Mutating a Minibinder Against a Bacterial Family 4 Glycosyltransferase

A tryptophan stands at the center of the chosen site on this bacterial glycosyltransferase family 4 protein, with basic residues to one side and a largely nonpolar helix face to the other. The binder is a three-helix protein of 65 residues. Every structure and binding effect described here comes from computation, not experiment.

Target sequence: MGYLGRFVPEKGLDLLMGVLDSLATPWRALFVGSGVMESSLRNWAKRYPEQVRICTDVKHNQVPQYLNAMDILVAPSQTVSNWQEQFGRMLIEAFACGIPVIGSDSGEIPYVIKDAGLVVGEKDQMGWIQAISDLLNSPSQRQELGQKGLERAHKVYIWPSVANQHLQFFNELSDSR

Starting binder: MELSERAKELAGEWFEAVDEGDEERARRYFAQLMAEMFGPEAVDDDIELKYRMFVAEYRRQKAAQ

Computed backbone of the complex, before any changes:
């Protein structure tokens, strides 16, 4: 399984570490990113020296190769006060790689995922354990969600760029009036 | 970029509704704006996601001014 994003409390890393501590199914985890929680994440990972890999200083053009190393992507965000393009972009990029996604029910995540992944309550530790276990134990479910994710990416990937281009133009026209 | 006068009017109404926090009006004008700019098929079962993307981008651009 993999996590890709900022190492900060609002991204649900504390929940994810607790979930992995309790997971009975054999697992390996790849954490890709940076942030204030890096040292606490590395300290926790010392309990799992052969199961956890932490990668920092990853450039954006390297993201697809890291995603393709993951069997599932998890996005356990706890609270989103603002929609963040980078977070939603990572979900769409995971879909474009055909990687199964489990996301929290916070902010925009359910609208991005819809039926192309699993959505779990942001504080529902048992739900996260079950969702991760189900996907780890079912290659057929991973293949099905991966295929839905590819279709999802094709449908929605253009809209952030469309919004940027059209709003910039409209703001200039409206402000001049 | 080719924009009709109706699209410009709808965008202005949408900006006002967003700025006032009138989410119901903002969603109604957004749907009309999407249909005007991209045709009625742009108002689909992802209209809420599109709306949220546009609101977030509008707020980002406004904060940069």
């Amino acid at each position: 399984m993999g996590y890709l994003g900022r190492f900060v409390p609002e991204k649900g890393l504390d929940l994810l570490m607790g979930v992995l501590d309790s997971l009975a199914t054999p697992w390996r985890a790849l954490f890709v990113g940076s942030g204030v929680m890096e040292s606490s994440l590395r300290n926790w990972a010392k309990r799992y020296p052969e199961q956890v890999r932490i990668c920092t200083d990853v450039k954006h053009n390297q993201v697809p190769q890291y995603l393709n190393a993951m069997d599932i992507l998890v996005a356990p965000s706890q609270t989103v006060s603002n929609w963040q393009e980078q977070f939603g972009r990572m979900l769409i990029e995971a879909f474009a790689c055909g990687i199964p996604v489990i996301g929290s029910d916070s902010g925009e995540i359910p609208y991005v995922i819809k039926d192309a992944g699993l959505v779990v309550g942001e504080k529902d530790q048992m739900g996260w354990i079950q969702a991760i276990s189900d996907l780890l134990n079912s290659p057929s479910q991973r293949q099905e969600l991966g295929q839905k994710g590819l279709e999802r990416a094709h449908k929605v990937y253009i809209w952030p760029s469309v919004a940027n281009q059209h709003l910039q133009f409209f703001n200039e026209l409206s402000d001049s009036r | 970029m080719e924009l009709s006068e109706r699209a410009k009017e709808l965008a202005g109404e949408w900006f006002e509704a967003v700025d006032e926090g009138d989410e119901e009006r903002a969603r109604r004008y957004f749907a009309q704006l999407m249909a005007e700019m991209f045709g009625p098929e742009a108002v689909d079962d992802d209209i809420e996601l599109k709306y949220r993307m546009f609101v977030a981008e509008y707020r980002r651009q406004k904060a940069a001014q």

Each mutant is made from, and compared with, the parent sequence, meaning the best design so far. All mutations are in the binder.

The first mutant is p.Asp46Glu/p.Phe54Leu. Asp46, in the loop before helix 3, forms salt bridges with target Lys114, Arg152 and Lys155, while Phe54, in helix 3, rests on target Val162, Ala163 and Leu167. The pair is predicted to weaken binding greatly, and no reliable complex emerges. Glutamate keeps the charge but reaches farther, and leucine fills less space, so either could spoil the fit.

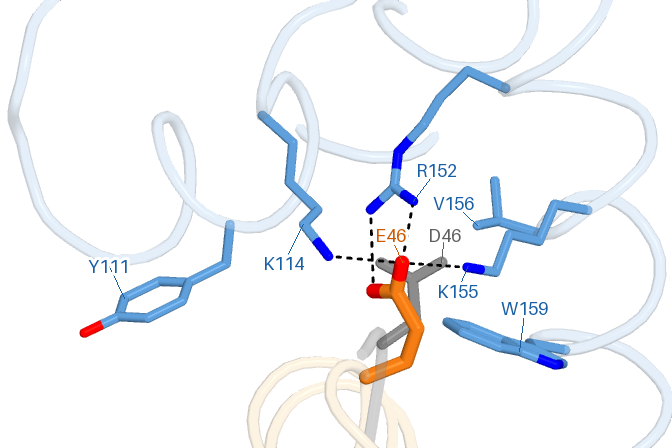
The p.Asp46Glu mutation near target Lys114, Arg152 and Lys155, with the old side chain gray, the new one orange and target residues blue. In every panel, a dashed line is a polar contact in that particular model; a bond that most other predictions lack is treated as absent in the text.

In p.Trp14Phe/p.Leu49Trp, the residues replaced are Trp14 of helix 1, which touches target Leu167, and Leu49 of helix 3, which sits against target Tyr111, Val112 and Val156. Predicted affinity falls steeply. The binder cannot be placed with confidence. Tryptophan may be too bulky for the leucine's niche, although the smaller ring at 14 could also contribute.

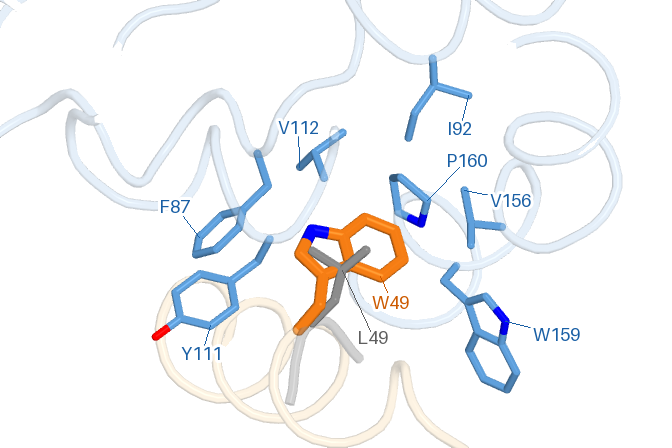
The p.Leu49Trp mutation near target Tyr111, Val112 and Val156.

The mutant p.Asp46Gln/p.Tyr58Leu alters the salt-bridging aspartate and a helix 3 tyrosine lying on target Leu167. It loses much of its predicted affinity and has no dependable docking position. Removing a negative charge from a basic patch is a plausible cause, but the two effects are not separated.

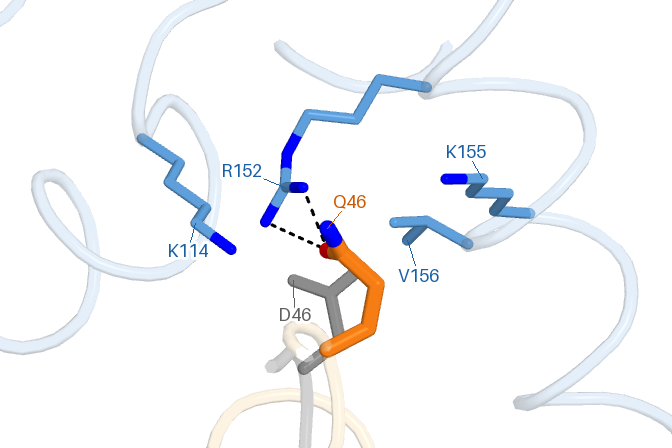
The p.Asp46Gln mutation near target Lys114, Arg152 and Lys155.

Next, p.Phe54Leu alone replaces the ring that covers target Val162, Ala163 and Leu167. This mutant is modelled as a weaker binder than its parent, with an uncertain placement. Leucine probably covers the nonpolar surface less fully. The loss is smaller than in the first mutant, suggesting that Glu46 carries a cost of its own.

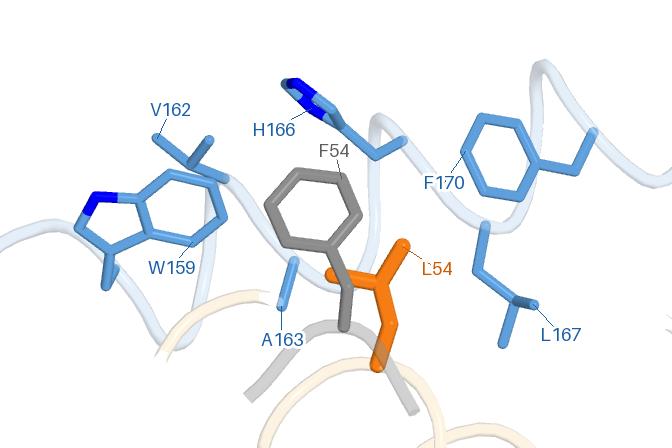
The p.Phe54Leu mutation near target Val162, Ala163 and Leu167.

Both mutations in p.Gly12Met/p.Phe15Met lie in helix 1, where Gly12 has no consistent target contact and Phe15 touches target Leu167 and Phe170. Together they improve predicted binding, and this mutant becomes the parent sequence. Met12 reaches target Arg177, Met15 keeps Phe170 but leaves Leu167, and binder Trp14 now also meets Phe170. Methionine favors a helix more than glycine does, and its flexibility may ease packing around the target's ring. Neither mutation can be credited alone.

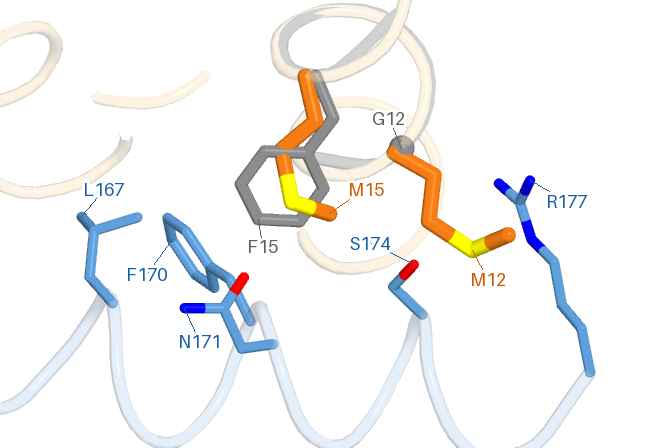
The p.Gly12Met/p.Phe15Met mutations near target Leu167, Phe170 and Arg177.

With p.Asp46Asn, the aspartate paired with target Lys114, Arg152 and Lys155 becomes an amide of similar size. The change produces a loss in predicted binding. Asn46 makes only a hydrogen bond to Arg152, and binder Asp45 loses its salt bridge to Lys155. Small packing gains elsewhere do not compensate. Because the shape is nearly unchanged, charge is the likely explanation.

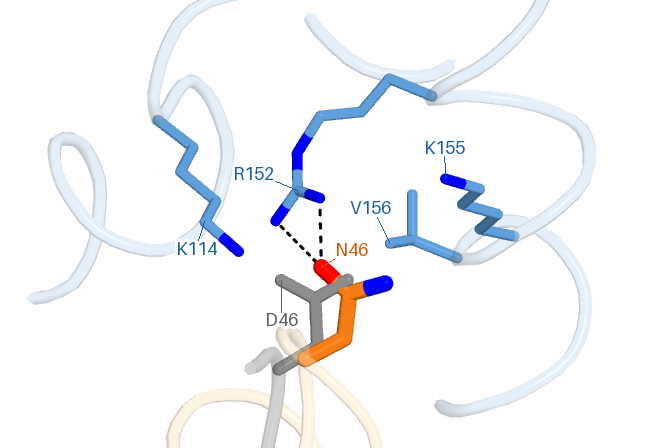
The p.Asp46Asn mutation near target Lys114, Arg152 and Lys155.

The mutant p.Phe38Glu/p.Lys50Phe changes Phe38 of helix 2, which contacts target Trp159, Val162 and His166, and Lys50 of helix 3, which lies along Trp159. These mutations are expected to weaken binding severely, and the model settles on no convincing arrangement. Burying a carboxylate against nonpolar groups is usually costly, though the new ring at 50 may share the blame.

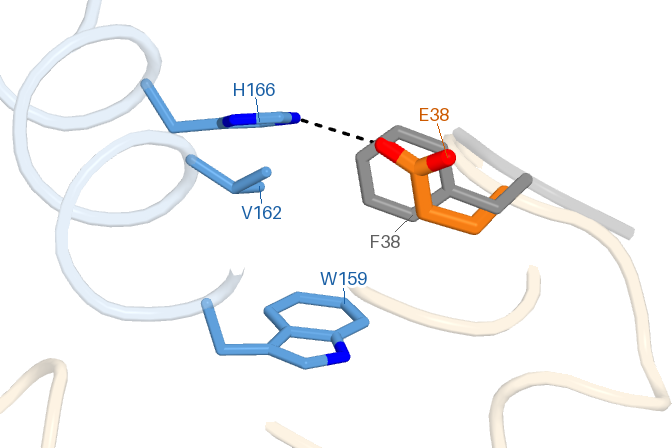
The p.Phe38Glu mutation near target Trp159, Val162 and His166.

In p.Asp46Met, a nonpolar chain replaces the aspartate facing the target's basic patch. Computed affinity drops sharply, and no trustworthy complex forms. Methionine offers neither the charge nor the hydrogen bonding that asparagine retains, which may explain the larger loss.

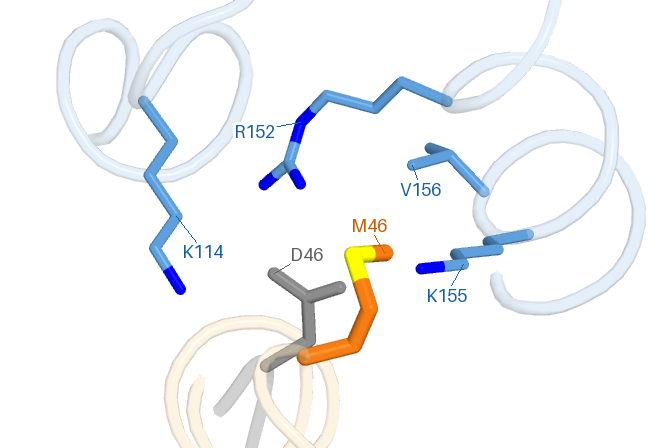
The p.Asp46Met mutation near target Lys114, Arg152 and Lys155.

The mutation p.Tyr58Arg replaces the helix 3 tyrosine that rests on target Leu167. The mutant gains predicted affinity and becomes the parent sequence. Arg58 still lies against Leu167 and adds a hydrogen bond to target Asn171. Its hydrocarbon stem and polar tip appear to suit this boundary between nonpolar and polar surface.

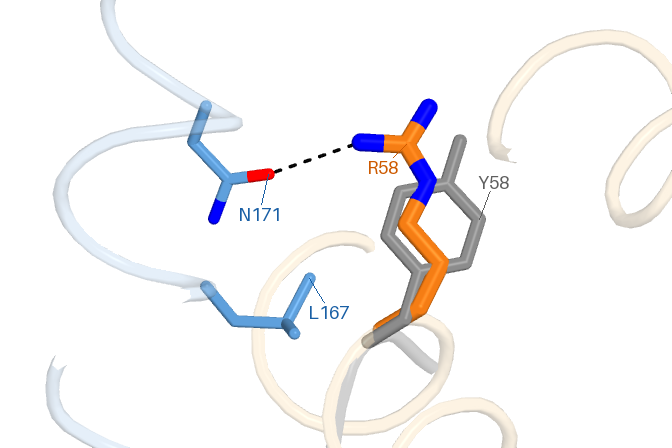
The p.Tyr58Arg mutation near target Leu167 and Asn171.

In p.Lys8Tyr/p.Lys50Trp, aromatic rings replace Lys8 of helix 1, which touches target Leu173, and Lys50, beside target Trp159. The mutant is predicted to be much the weaker binder, and its position is unresolved. Lysine can lay its stem on a nonpolar surface while its charge stays in water, an arrangement a rigid ring may not reproduce at either site.

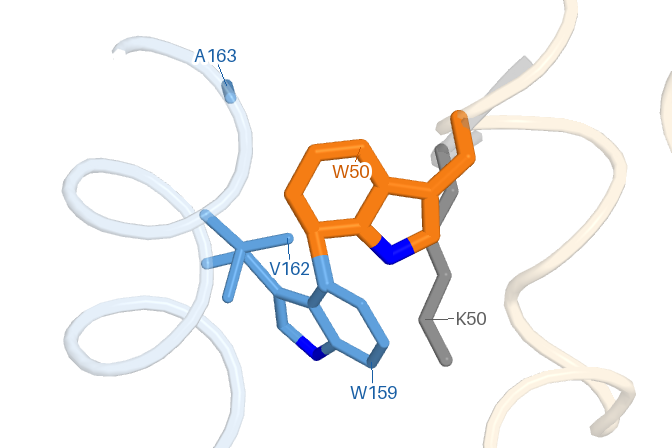
The p.Lys50Trp mutation near target Trp159, Val162 and Ala163.

The mutant p.Asp44Ser/p.Lys50Asn shortens a loop aspartate that only grazes target Lys155 and the lysine on target Trp159. These changes badly impair predicted binding, leaving no credible bound structure. Asparagine may be too short to cover the tryptophan, and serine removes negative charge near the basic patch.

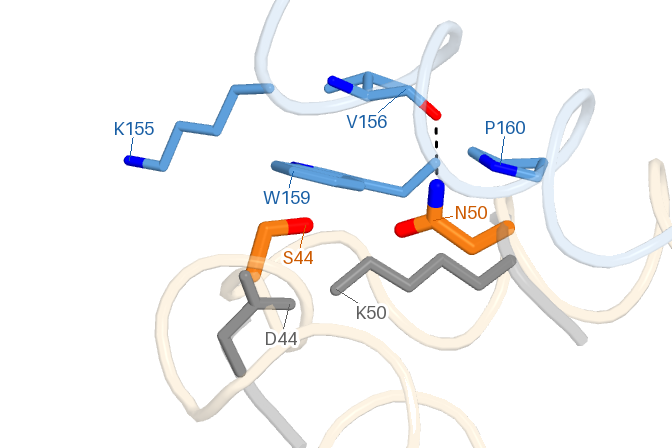
The p.Asp44Ser/p.Lys50Asn mutations near target Lys155 and Trp159.

In p.Leu33Trp/p.Lys50Tyr, the old residues are Leu33 of helix 2, against target Phe170, and again Lys50, against target Trp159. The pair produces a large loss in modelled binding. Trp33 touches His166 and Phe170, Tyr50 retains Trp159, and binder Asp44 gains a salt bridge to Lys155. However, binder Met37 loses His166 and Phe170, and Met12 loses Arg177. The bulky Trp33 may displace its neighbor Met37, though Tyr50 cannot be excluded as a cause.

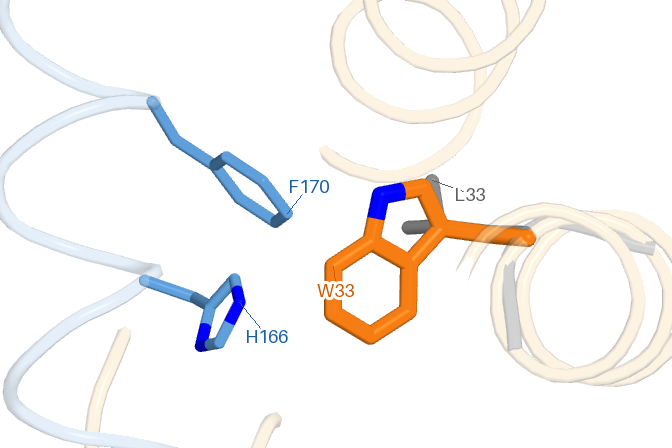
The p.Leu33Trp mutation near target His166 and Phe170.

The mutation p.Phe54Asp puts a short acid in place of the ring now touching target Val162, Ala163, Leu167 and Phe170. It is predicted to weaken binding drastically, and no firm docking is found. Aspartate presumably gives up more packing than leucine does and also buries a charge.

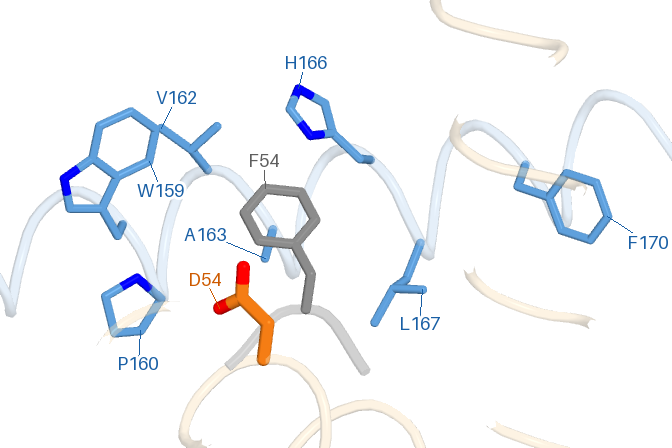
The p.Phe54Asp mutation near target Val162, Ala163, Leu167 and Phe170.

The mutant p.Tyr29Leu/p.Gln61Ile changes Tyr29 of helix 2, which has no lasting target contact, and Gln61 of helix 3, which touches target Leu167 and Gln168 and hydrogen-bonds to Asn171 and the backbone of Asn164 and Gln168. Predicted affinity rises, and both mutations pass into the parent sequence. Ile61 gives up the hydrogen bonds but packs against Leu167, Gln168 and Asn171. Binder Glu57 gains a hydrogen bond to target Gln84 and Arg60 meets target Asn82, while Phe54 leaves Phe170. Helix 3 may be seating differently. Leu29 stays off the interface but could act through the binder's fold, so the credit remains unassigned.

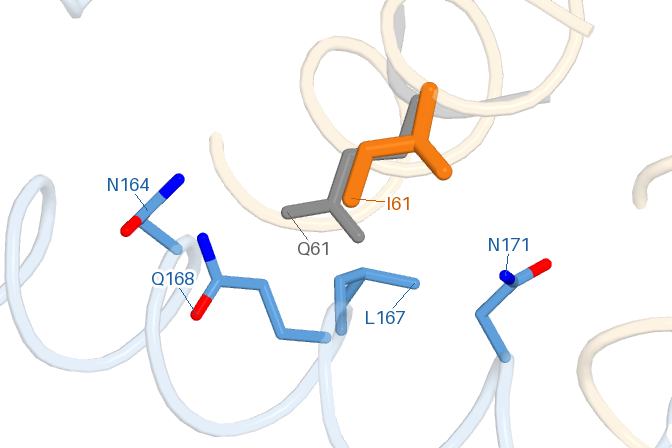
The p.Gln61Ile mutation near target Asn164, Leu167, Gln168 and Asn171.

With p.Asp45Tyr, the loop loses an aspartate that forms salt bridges with target Lys114 and Lys155 and a backbone hydrogen bond with Lys114. The mutant loses a great deal of predicted affinity. Tyr45 hydrogen-bonds to Arg152 and leans on Lys155, but binder Asp46 parts from Lys155 and Met34 from target Trp159. Binder Leu49 and Arg52 now reach target Phe87, suggesting a shift whose new contacts cannot repay the lost charge pairing.

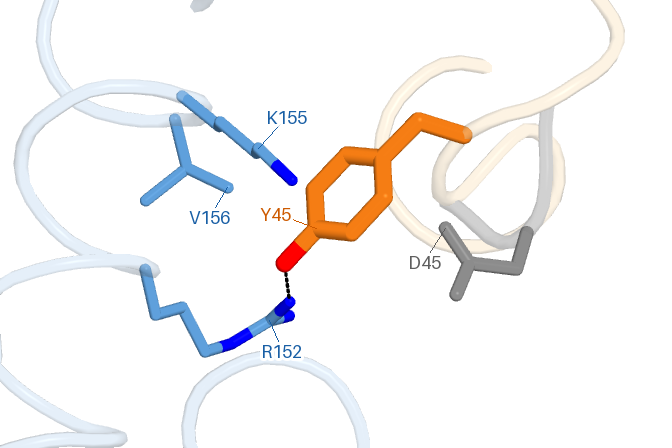
The p.Asp45Tyr mutation near target Arg152, Lys155 and Val156, with the old binder superimposed on the new pose.

In p.Met15Val/p.Glu57Asp, Met15 starts out against target Phe170, while Glu57 hydrogen-bonds to target Gln84 and Asn164 and touches Ala163 and Leu167. The mutations strongly impair computed binding, and the complex is poorly defined. Both new side chains are shorter and less favorable in helices, so either may fail to reach its partners.

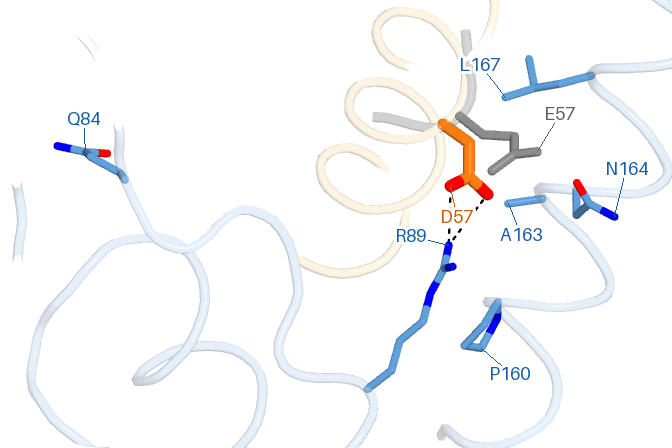
The p.Glu57Asp mutation near target Gln84, Ala163, Asn164 and Leu167.

The mutation p.Phe54Pro replaces the ring now resting on target Trp159, Val162, Ala163 and Leu167. It produces a large predicted loss in binding, with no secure placement. Proline removes the aromatic surface and probably distorts helix 3 as well.

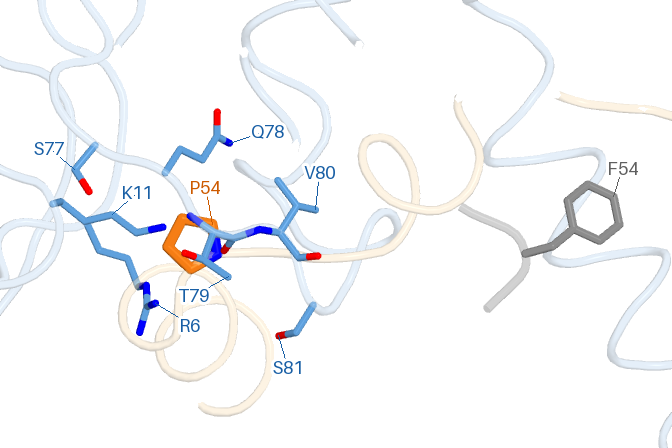
The p.Phe54Pro mutant superimposed on the earlier design's pose, with target Arg6, Lys11 and Ser77 to Ser81 drawn.

The best design is therefore p.Gly12Met/p.Phe15Met/p.Tyr29Leu/p.Tyr58Arg/p.Gln61Ile. It is predicted to bind far better than the starting binder, with a confidently modelled interface. Here Arg58 retains its contact with target Leu167, but the hydrogen bond to Asn171 comes from binder Gln65.

Final binder: MELSERAKELAMEWMEAVDEGDEERARRLFAQLMAEMFGPEAVDDDIELKYRMFVAERRRIKAAQ

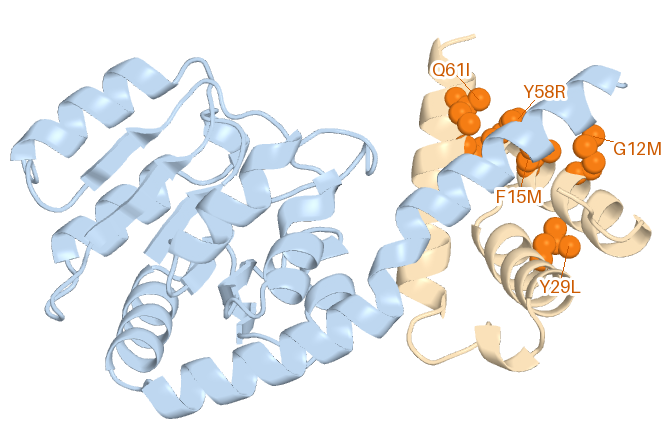
The whole final complex, with the target pale blue, the binder pale orange and side chains that differ from the start as orange spheres.

For this target, the predictions favor aspartates at binder positions 45 and 46, facing Lys114, Arg152 and Lys155, and phenylalanine at 54, over Trp159, Val162, Ala163 and Leu167. They also support keeping Phe38, Leu49, Lys50 and Glu57, although these were changed only in pairs. Around target Phe170, they favor methionines at 12 and 15 together, with Leu33 and Met37 left in place. Near target Leu167 and Asn171, they favor arginine at 58 and isoleucine at 61, the latter tested only alongside Leu29. They argue against neutralizing the acidic loop, against a smaller, charged or helix-breaking residue at 54 and, less certainly, against crowding large rings into positions 33, 49 and 50.